The binder covered a largely nonpolar stretch of β-sheet on bacterial holo-[acyl-carrier-protein] synthase, with a polar turn at one edge and a helix lysine nearby. Nothing here was measured experimentally: structures and binding effects alike are computational predictions.

Target sequence: MILGVGLDLIEVSRVESAIRKQGAPFLERIGRPAEHKAAPAKSAASARRAEYWAARFAAKEAFAKALGTGIGATVPFRSVGVVKSASGKPELEYSLELKRVLKRRGVTKAHLSLTHTAQYAAAMVVLEGKGTRGK

Starting binder, 65 residues: NEEIEELIRLFLAYMQESERFAERAEKEGDPDLKREYEEKARSFMRKLAEVLKRLREAGFKDSSQ

Folding the sequences together gives this model.
């Protein structure tokens, strides 16, 4: 059964501005190790870096909305990230703590759709599962 | 709610179209066709913004499914 749906759309320029104003500490609060490893180099054009990170922002926000919490104590930004599968498709990865939350809520599958242009990033997350255990 | 479900389907469809045209643009060697595909991808992204606005106005709560 579908347990939740989350959508997010973010302007790439907002992410570019945040990176410019706050620098590396901003991205360190947000990105998981695998996301930093896959990111464009710091020497890459700021627009290319912003496109990459805007997509990650949108995915994390969409996931947290699908879970019903939003980004916060239950789903910090660094608890969920985007990785590529063997086929190259974007997929979600989770911290150990978040995996326990998902199991308790009966979530067995998360579907991620992700796209972006120079101007926008959009994400949709659908959570599937049994939807049984509270708390 | 049928309106919200239709808007969610529309959001997904526009995402898929945007991705499809962006992928075509990446692979296209003809500069004019490449530019045309890039423009189409951007057009679908703008439509996503409109759909999201309509979802919020219709009372969509992300966890209320």
């Amino acid at each position: 059964m579908i347990l939740g749906v989350g959508l997010d759309l973010i302007e790439v320029s907002r992410v570019e501005s945040a990176i410019r104003k706050q620098g590396a500490p901003f991205l360190e609060r947000i990105g998981r190790p695998a996301e930093h490893k896959a990111a464009p180099a710091k020497s890459a054009a700021s627009a290319r870096r912003a496109e990459y990170w805007a997509a990650r922002f949108a995915a994390k926000e969409a996931f947290a909305k699908a879970l019903g919490t939003g980004i916060g104590a239950t789903v910090p930004f660094r608890s969920v990230g985007v990785v590529k599968s063997a086929s190259g498709k974007p997929e979600l990865e989770y911290s150990l703590e978040l995996k326990r939350v998902l199991k308790r809520r009966g979530v067995t599958k998360a579907h991620l759709s992700l796209t972006h242009t120079a101007q926008y990033a959009a994400a949709m997350v659908v959570l599937e599962g049994k939807g049984t255990r509270g708390k | 709610n049928e309106e919200i479900e239709e808007l969610i389907r529309l959001f997904l469809a526009y995402m898929q179209e945007s991705e499809r045209f962006a992928e075509r643009a990446e692979k296209e060697g003809d500069p004019d066709l490449k530019r045309e595909y890039e423009e189409k991808a951007r057009s679908f992204m703008r439509k996503l913004a409109e759909v999201l606005k309509r979802l919020r106005e219709a009372g969509f709560k992300d966890s209320s499914q």

The binder laid two helices and a trailing loop against this surface. Each candidate carried swaps made on the template, meaning the best design so far.

## Candidate 1: M15L+D62G

Against the starting design, M15L+D62G won on predicted affinity and became the template. In the first helix, Leu15 covered the same target patch as methionine: Ser113, Leu114, Thr115, Ala122 and Ala123. In the loop, Asp62 had leaned on target Lys65, whereas Gly62 made a backbone-to-backbone hydrogen bond with target Leu7. Leucine's lower flexibility or glycine's backbone freedom could have helped, but neither was isolated.

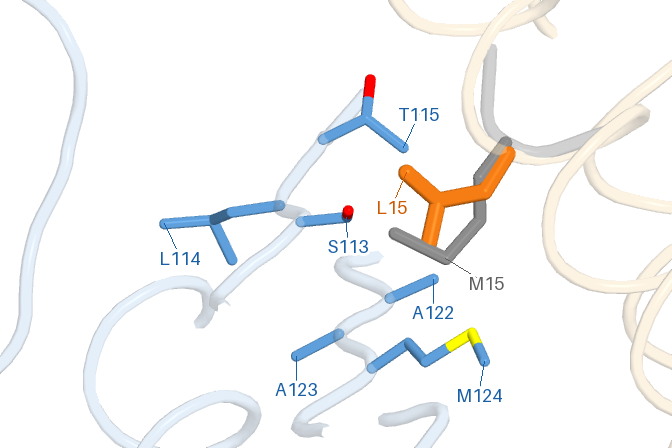
M15L beside target Ser113 to Thr115 and Ala122 to Met124, with the old side chain gray, the new orange and the target blue. These views use one predicted model apiece and draw its polar contacts as dashes; a bond that most other predictions lack is treated as absent in the text.

## Candidate 2: A41E

The sequence containing A41E was predicted to bind more loosely. Ala41, in the second helix, had only grazed target Thr117. The variant could not be placed reliably, so a lack of room for glutamate is only a guess.

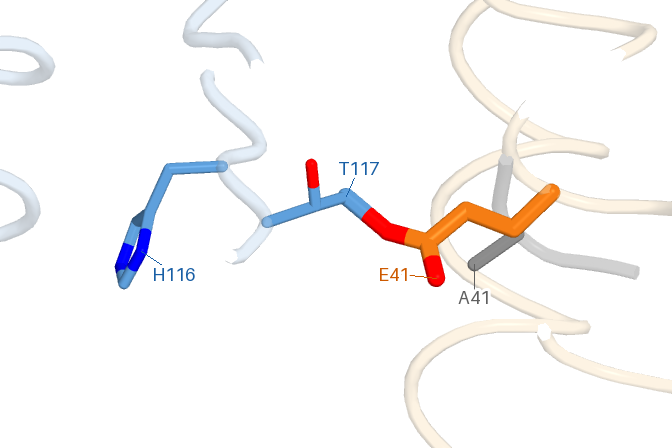
A41E near target His116 and Thr117.

## Candidate 3: L15T+L55I

The L15T+L55I mutant was expected to bind far less avidly than the template. Leu15 had sat centrally on the sheet, while Leu55 merely brushed target Leu7. No dependable complex emerged, but I suspect the small, polar threonine covered the central patch poorly.

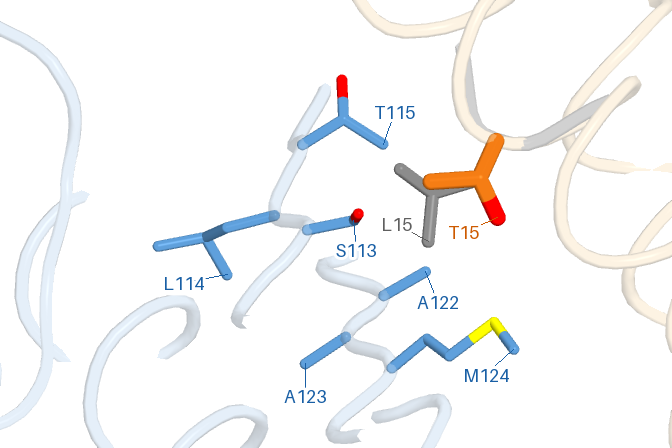
L15T overlaid on the template's pose, by target Ser113, Thr115 and Ala122.

## Candidate 4: M45F

What M45F did, basically, was reduce predicted binding. In the second helix, Met45 had nestled against target Thr115 to Thr117 and Tyr120 to Ala122. The new arrangement was uncertain, though a rigid ring may follow that contour less well than a flexible chain.

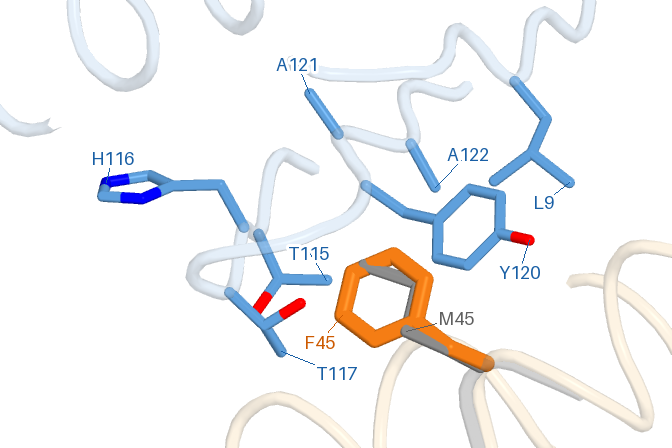
M45F among target Thr115, Thr117, Tyr120 and Ala122.

## Candidate 5: L12A+L15T

Once L12A+L15T was made, the modelled grip was far looser than the template's. Leu12 had rested on target Met124, next to the patch under binder Leu15. Shrinking both presumably removed too much nonpolar surface, although the new contacts could not be trusted.

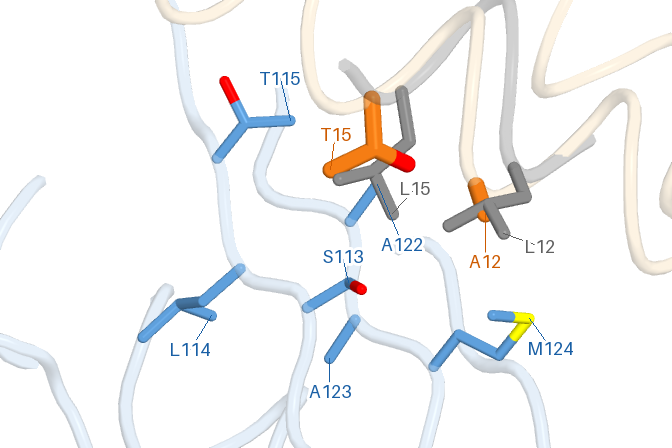
L12A+L15T opposite target Thr115, Ala122 and Met124.

## Candidate 6: E19L+S63G

Against the template, E19L+S63G lost heavily on predicted affinity. Glu19 had met target Thr115 through packing and a backbone hydrogen bond, while the loop's Ser63 skimmed target Leu7 and Lys65. Without a credible structure, I could not distinguish lost polarity from a floppier loop as the cause.

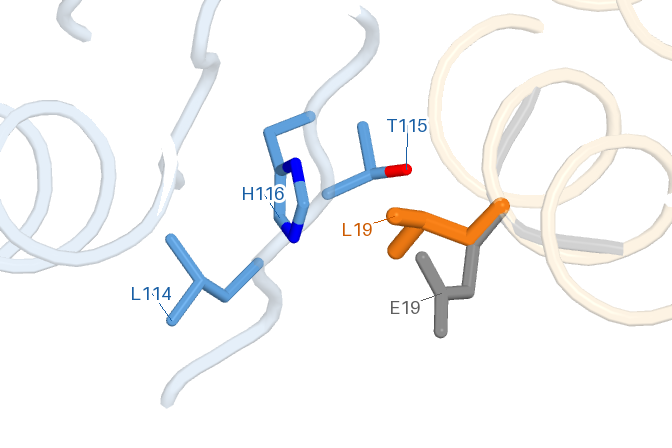
E19L superimposed on the template's pose, near target Thr115.

## Candidate 7: I8Q+A41V

The sequence containing I8Q+A41V was computed to bind much more loosely. Ile8 had lain against target Val5, and Ala41 at the fringe of target Thr117. The binder's placement became unclear. Glutamine may have spoiled a hydrophobic contact, and valine suits helices less well than alanine.

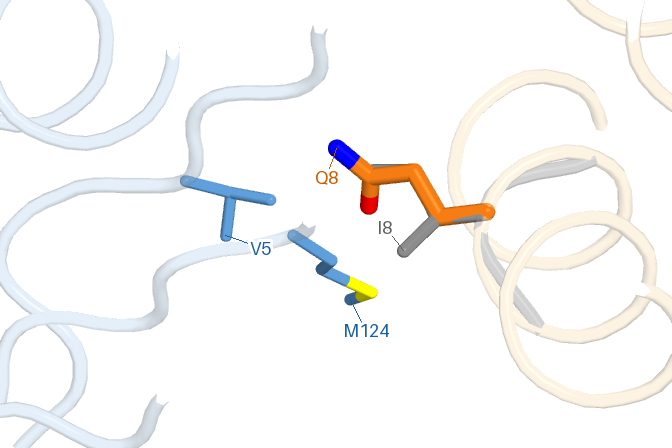
I8Q laid onto the template's pose, beside target Val5 and Met124.

## Candidate 8: L15Y+A41S

The L15Y+A41S mutant was expected to bind far less avidly than the template. Leu15 had fitted against target Ala122 and its neighbours, where tyrosine was plausibly too bulky. No convincing complex confirmed this, and the serine near target Thr117 may have contributed.

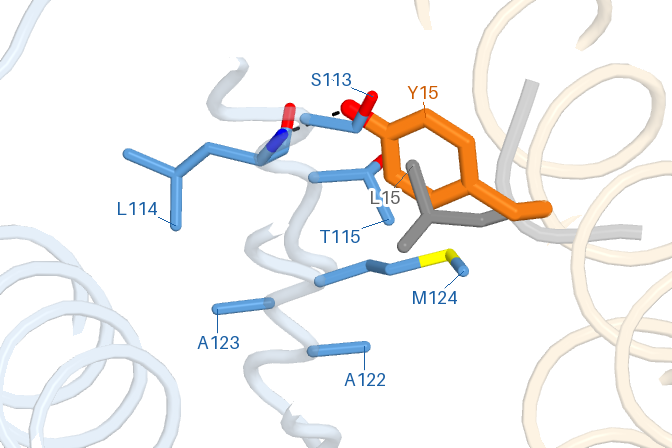
L15Y facing target Ser113, Thr115 and Ala122.

## Candidate 9: L12I+E19H

The net effect of L12I+E19H was to reduce predicted binding. Ile12 still touched target Met124, and His19 target Thr115, but the backbone hydrogen bond was gone. Binder Leu52 gained target Leu9, while binder Ile8, Phe11 and Leu15 lost target Val5, Met124 and Leu114, respectively. The first helix seemed less well seated.

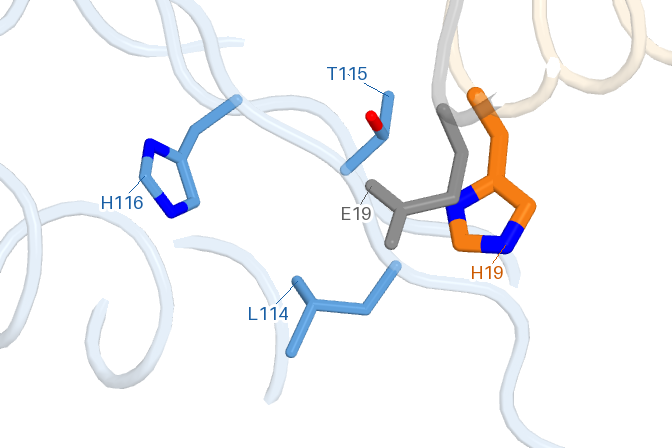
E19H beside target Leu114, Thr115 and His116.

## Candidate 10: L15V+M45F

With L15V+M45F in place, the predicted grip was far weaker than the template's. Both of the binder's broadest contacts with the sheet were altered, and no reliable placement remained. Since M45F alone had cost less, valine probably added to the damage.

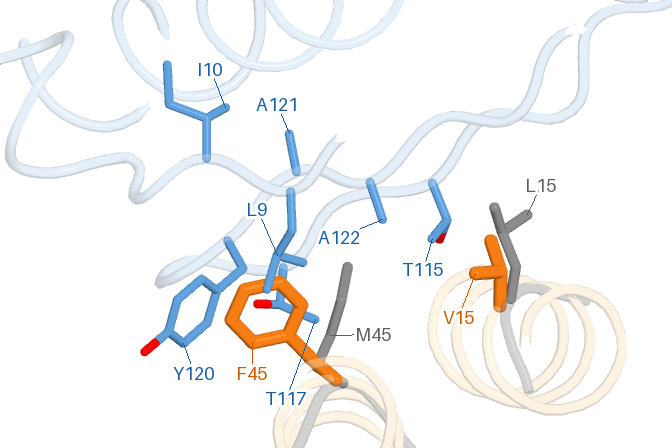
L15V+M45F overlaid on the template's pose, by target Thr115, Tyr120 and Ala122.

## Candidate 11: E19D+L52M

Against the template, E19D+L52M roughly tied on predicted affinity and was not kept. Asp19 packed and hydrogen-bonded with target Thr115, and Met52 reached target Leu9 instead of Leu7. Binder Ile8 and Phe60 let go of target Val5, but binder Ser64 paired with its backbone and binder Leu48 found target Ala122. Gains and losses apparently cancelled.

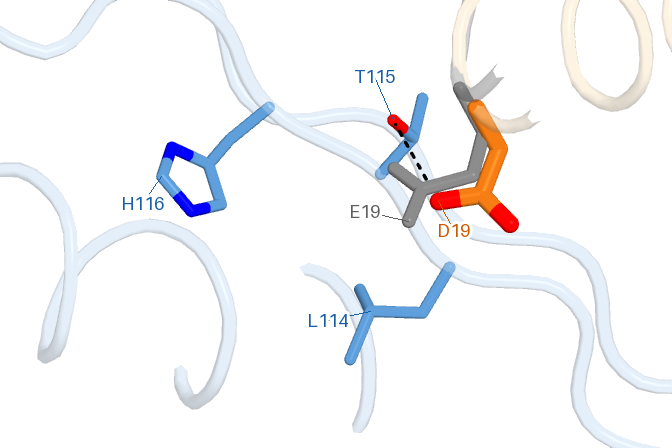
E19D next to target Thr115 and His116.

## Candidate 12: L55Y

The sequence containing L55Y bound more loosely in the prediction. Tyrosine settled on target Leu7, which leucine had hardly reached, and binder Arg56 gained a salt bridge with target Asp8. However, that arginine also approached the target's like-charged Lys65, binder Phe60 left target Val5 and Leu7, and binder Glu19 lost its hydrogen bond. The ring may have displaced more than it supplied.

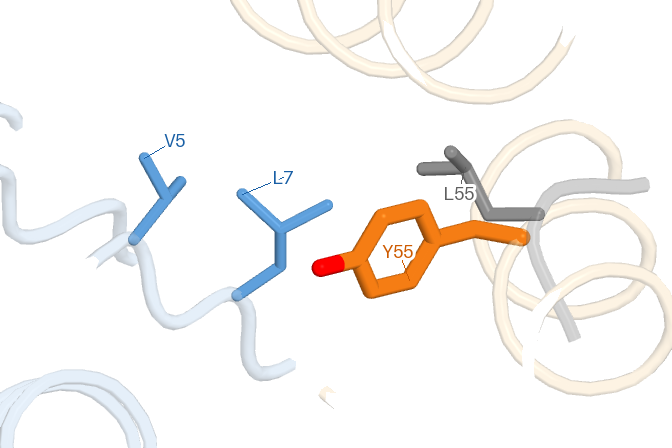
L55Y by target Val5 and Leu7.

## Candidate 13: L12E+A49R

The L12E+A49R mutant was expected to bind much less avidly than the template. Leu12 had covered target Met124, and Ala49 had just reached target Leu9. The geometry was unresolved, but burying charges against those greasy side chains would probably be costly.

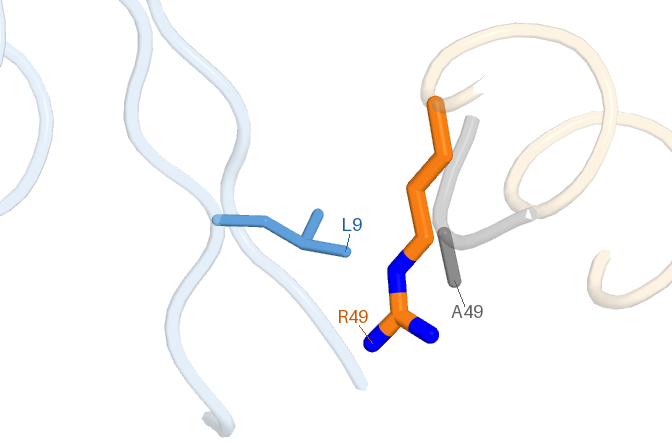
A49R near target Leu9.

## Candidate 14: L15K

What L15K did was sharply reduce predicted binding. No trustworthy complex formed. The target patch under Leu15 offered no acidic partner, so lysine would presumably shed water there without compensation.

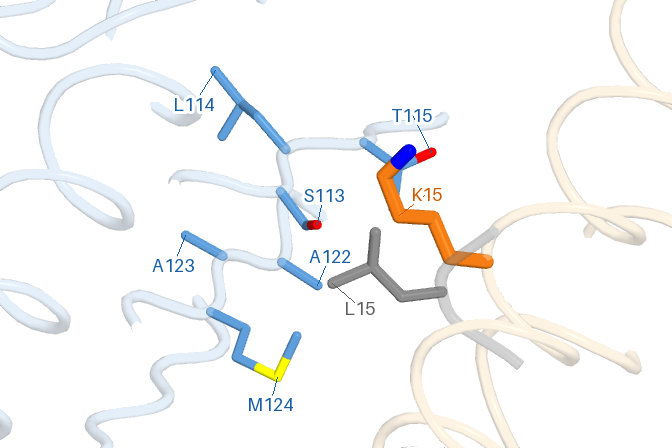
L15K opposite target Ser113, Thr115 and Ala122.

## Candidate 15: L15V

Once L15V was made, the computed grip was far looser than the template's. Hydrophobicity alone evidently did not suffice here. Its contacts were uncertain, but the shorter, β-branched valine may have failed to span target Ser113 to Ala123, or weakened the helix.

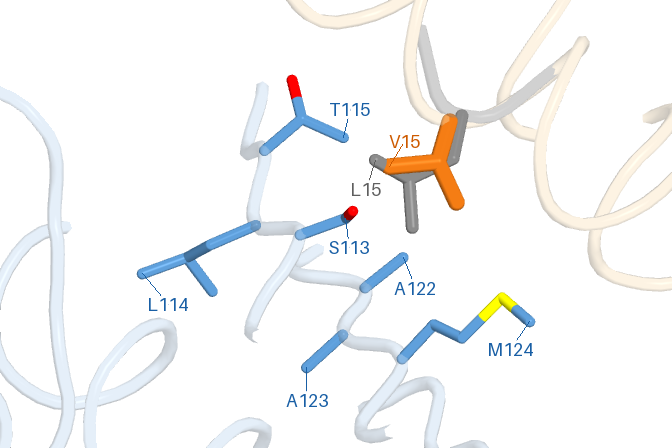
L15V superimposed on the template's pose, facing target Ser113, Ala122 and Ala123.

## Candidate 16: R42E

Against the template, R42E won by a wide margin on predicted affinity and replaced it. In the second helix, Arg42 had simply rested on target Gln119. Glu42 kept that contact, packed and hydrogen-bonded with target Thr117, and bonded to the backbone of target Ala118 and Gln119. A carboxylate can accept hydrogen bonds from a turn's amides, as arginine's side chain cannot, which likely explains the gain. Elsewhere, binder Leu48 reached target Leu9, and binder Glu19 lost its backbone bond.

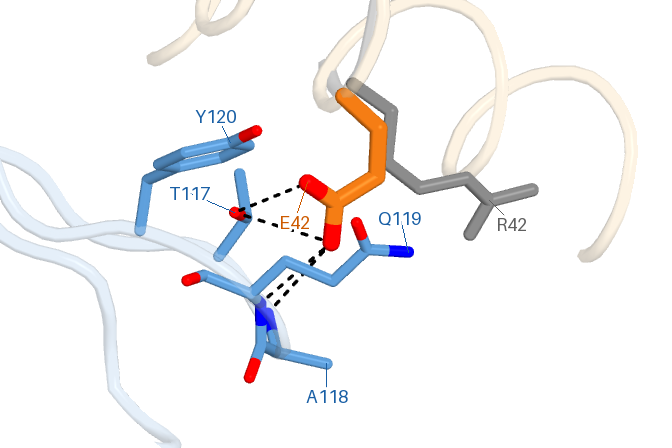
R42E at target Thr117, Ala118 and Gln119.

## Candidate 17: E19R+L48I

The sequence containing E19R+L48I was predicted to bind more tightly and became the template. Arg19 still lay on target Thr115 and Ile48 on target Leu9, while binder Phe11 newly touched target Ala123. These similar contacts did not clearly explain the gain, and neither swap can take sole credit.

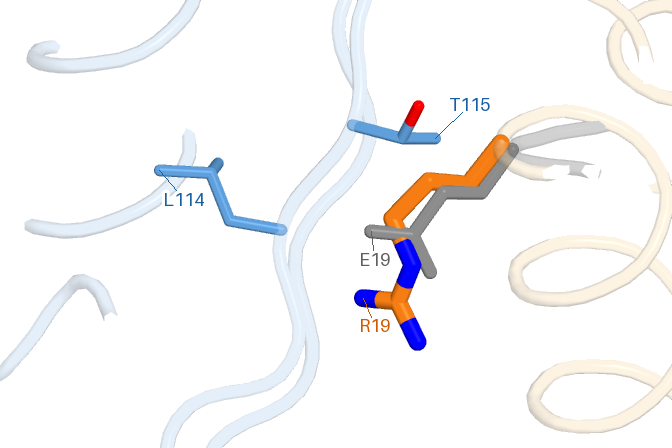
E19R beside target Leu114 and Thr115.

## Candidate 18: F11I+R46M

The F11I+R46M mutant was expected to bind far less avidly than the template. Phe11 had bridged target Leu7, Ala123 and Met124, but Ile11 held only Leu7. Met46 stayed on target Tyr120, as arginine had. Binder Leu15 also lost target Ala123, and binder Glu42 its bonds to the turn's backbone, suggesting that one or both swaps disturbed the wider fit.

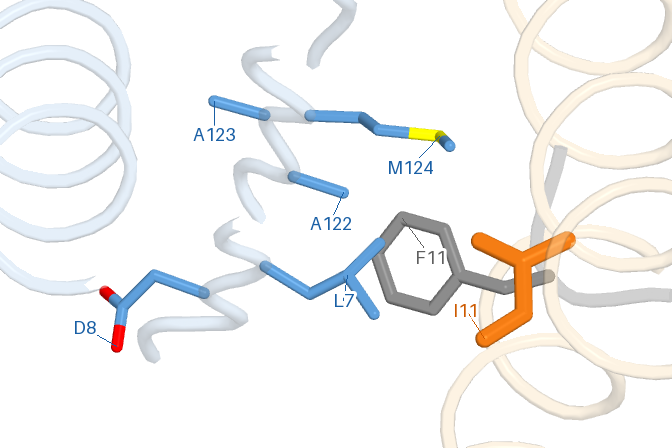
F11I among target Leu7, Ala123 and Met124.

## The resulting design

The best design was candidate 17, carrying M15L+E19R+R42E+L48I+D62G. It was predicted to bind far better than the start, with a confidently modelled interface.

Final sequence: NEEIEELIRLFLAYLQESRRFAERAEKEGDPDLKREYEEKAESFMRKIAEVLKRLREAGFKGSSQ

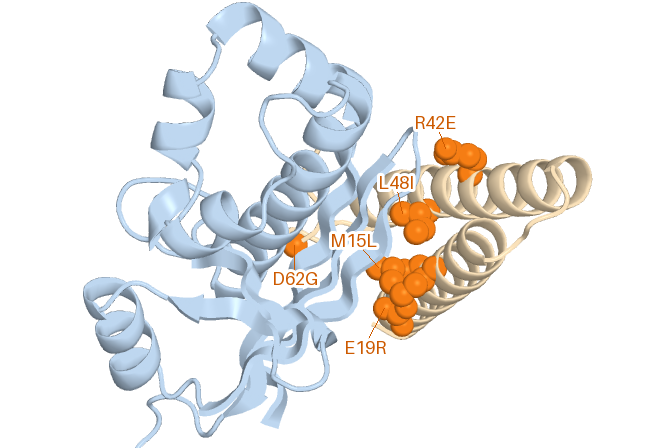
The final complex, with the target pale blue, the binder pale orange and side chains that differ from the start as orange spheres.

## What this target wants

The predictions favored a closely fitted hydrophobic core over the sheet: leucine at binder position 15, flexible methionine at 45 and probably an aromatic ring at 11. Nonpolar residues at 8, 12, 48, 52 and 60 surrounded it. The clearest single gain came from glutamate at 42, accepting hydrogen bonds from the target's Thr117 to Gln119 turn. Glycine at 62, arginine at 19 and isoleucine at 48 were also favored, though only within paired swaps.

The predictions disfavored valine or lysine at 15, and probably threonine or tyrosine too. They also argued against phenylalanine at 45, tyrosine at 55, glutamate at 41 and, less certainly, polar or charged side chains at 8, 12 and 49, where the binder faced hydrophobic target residues.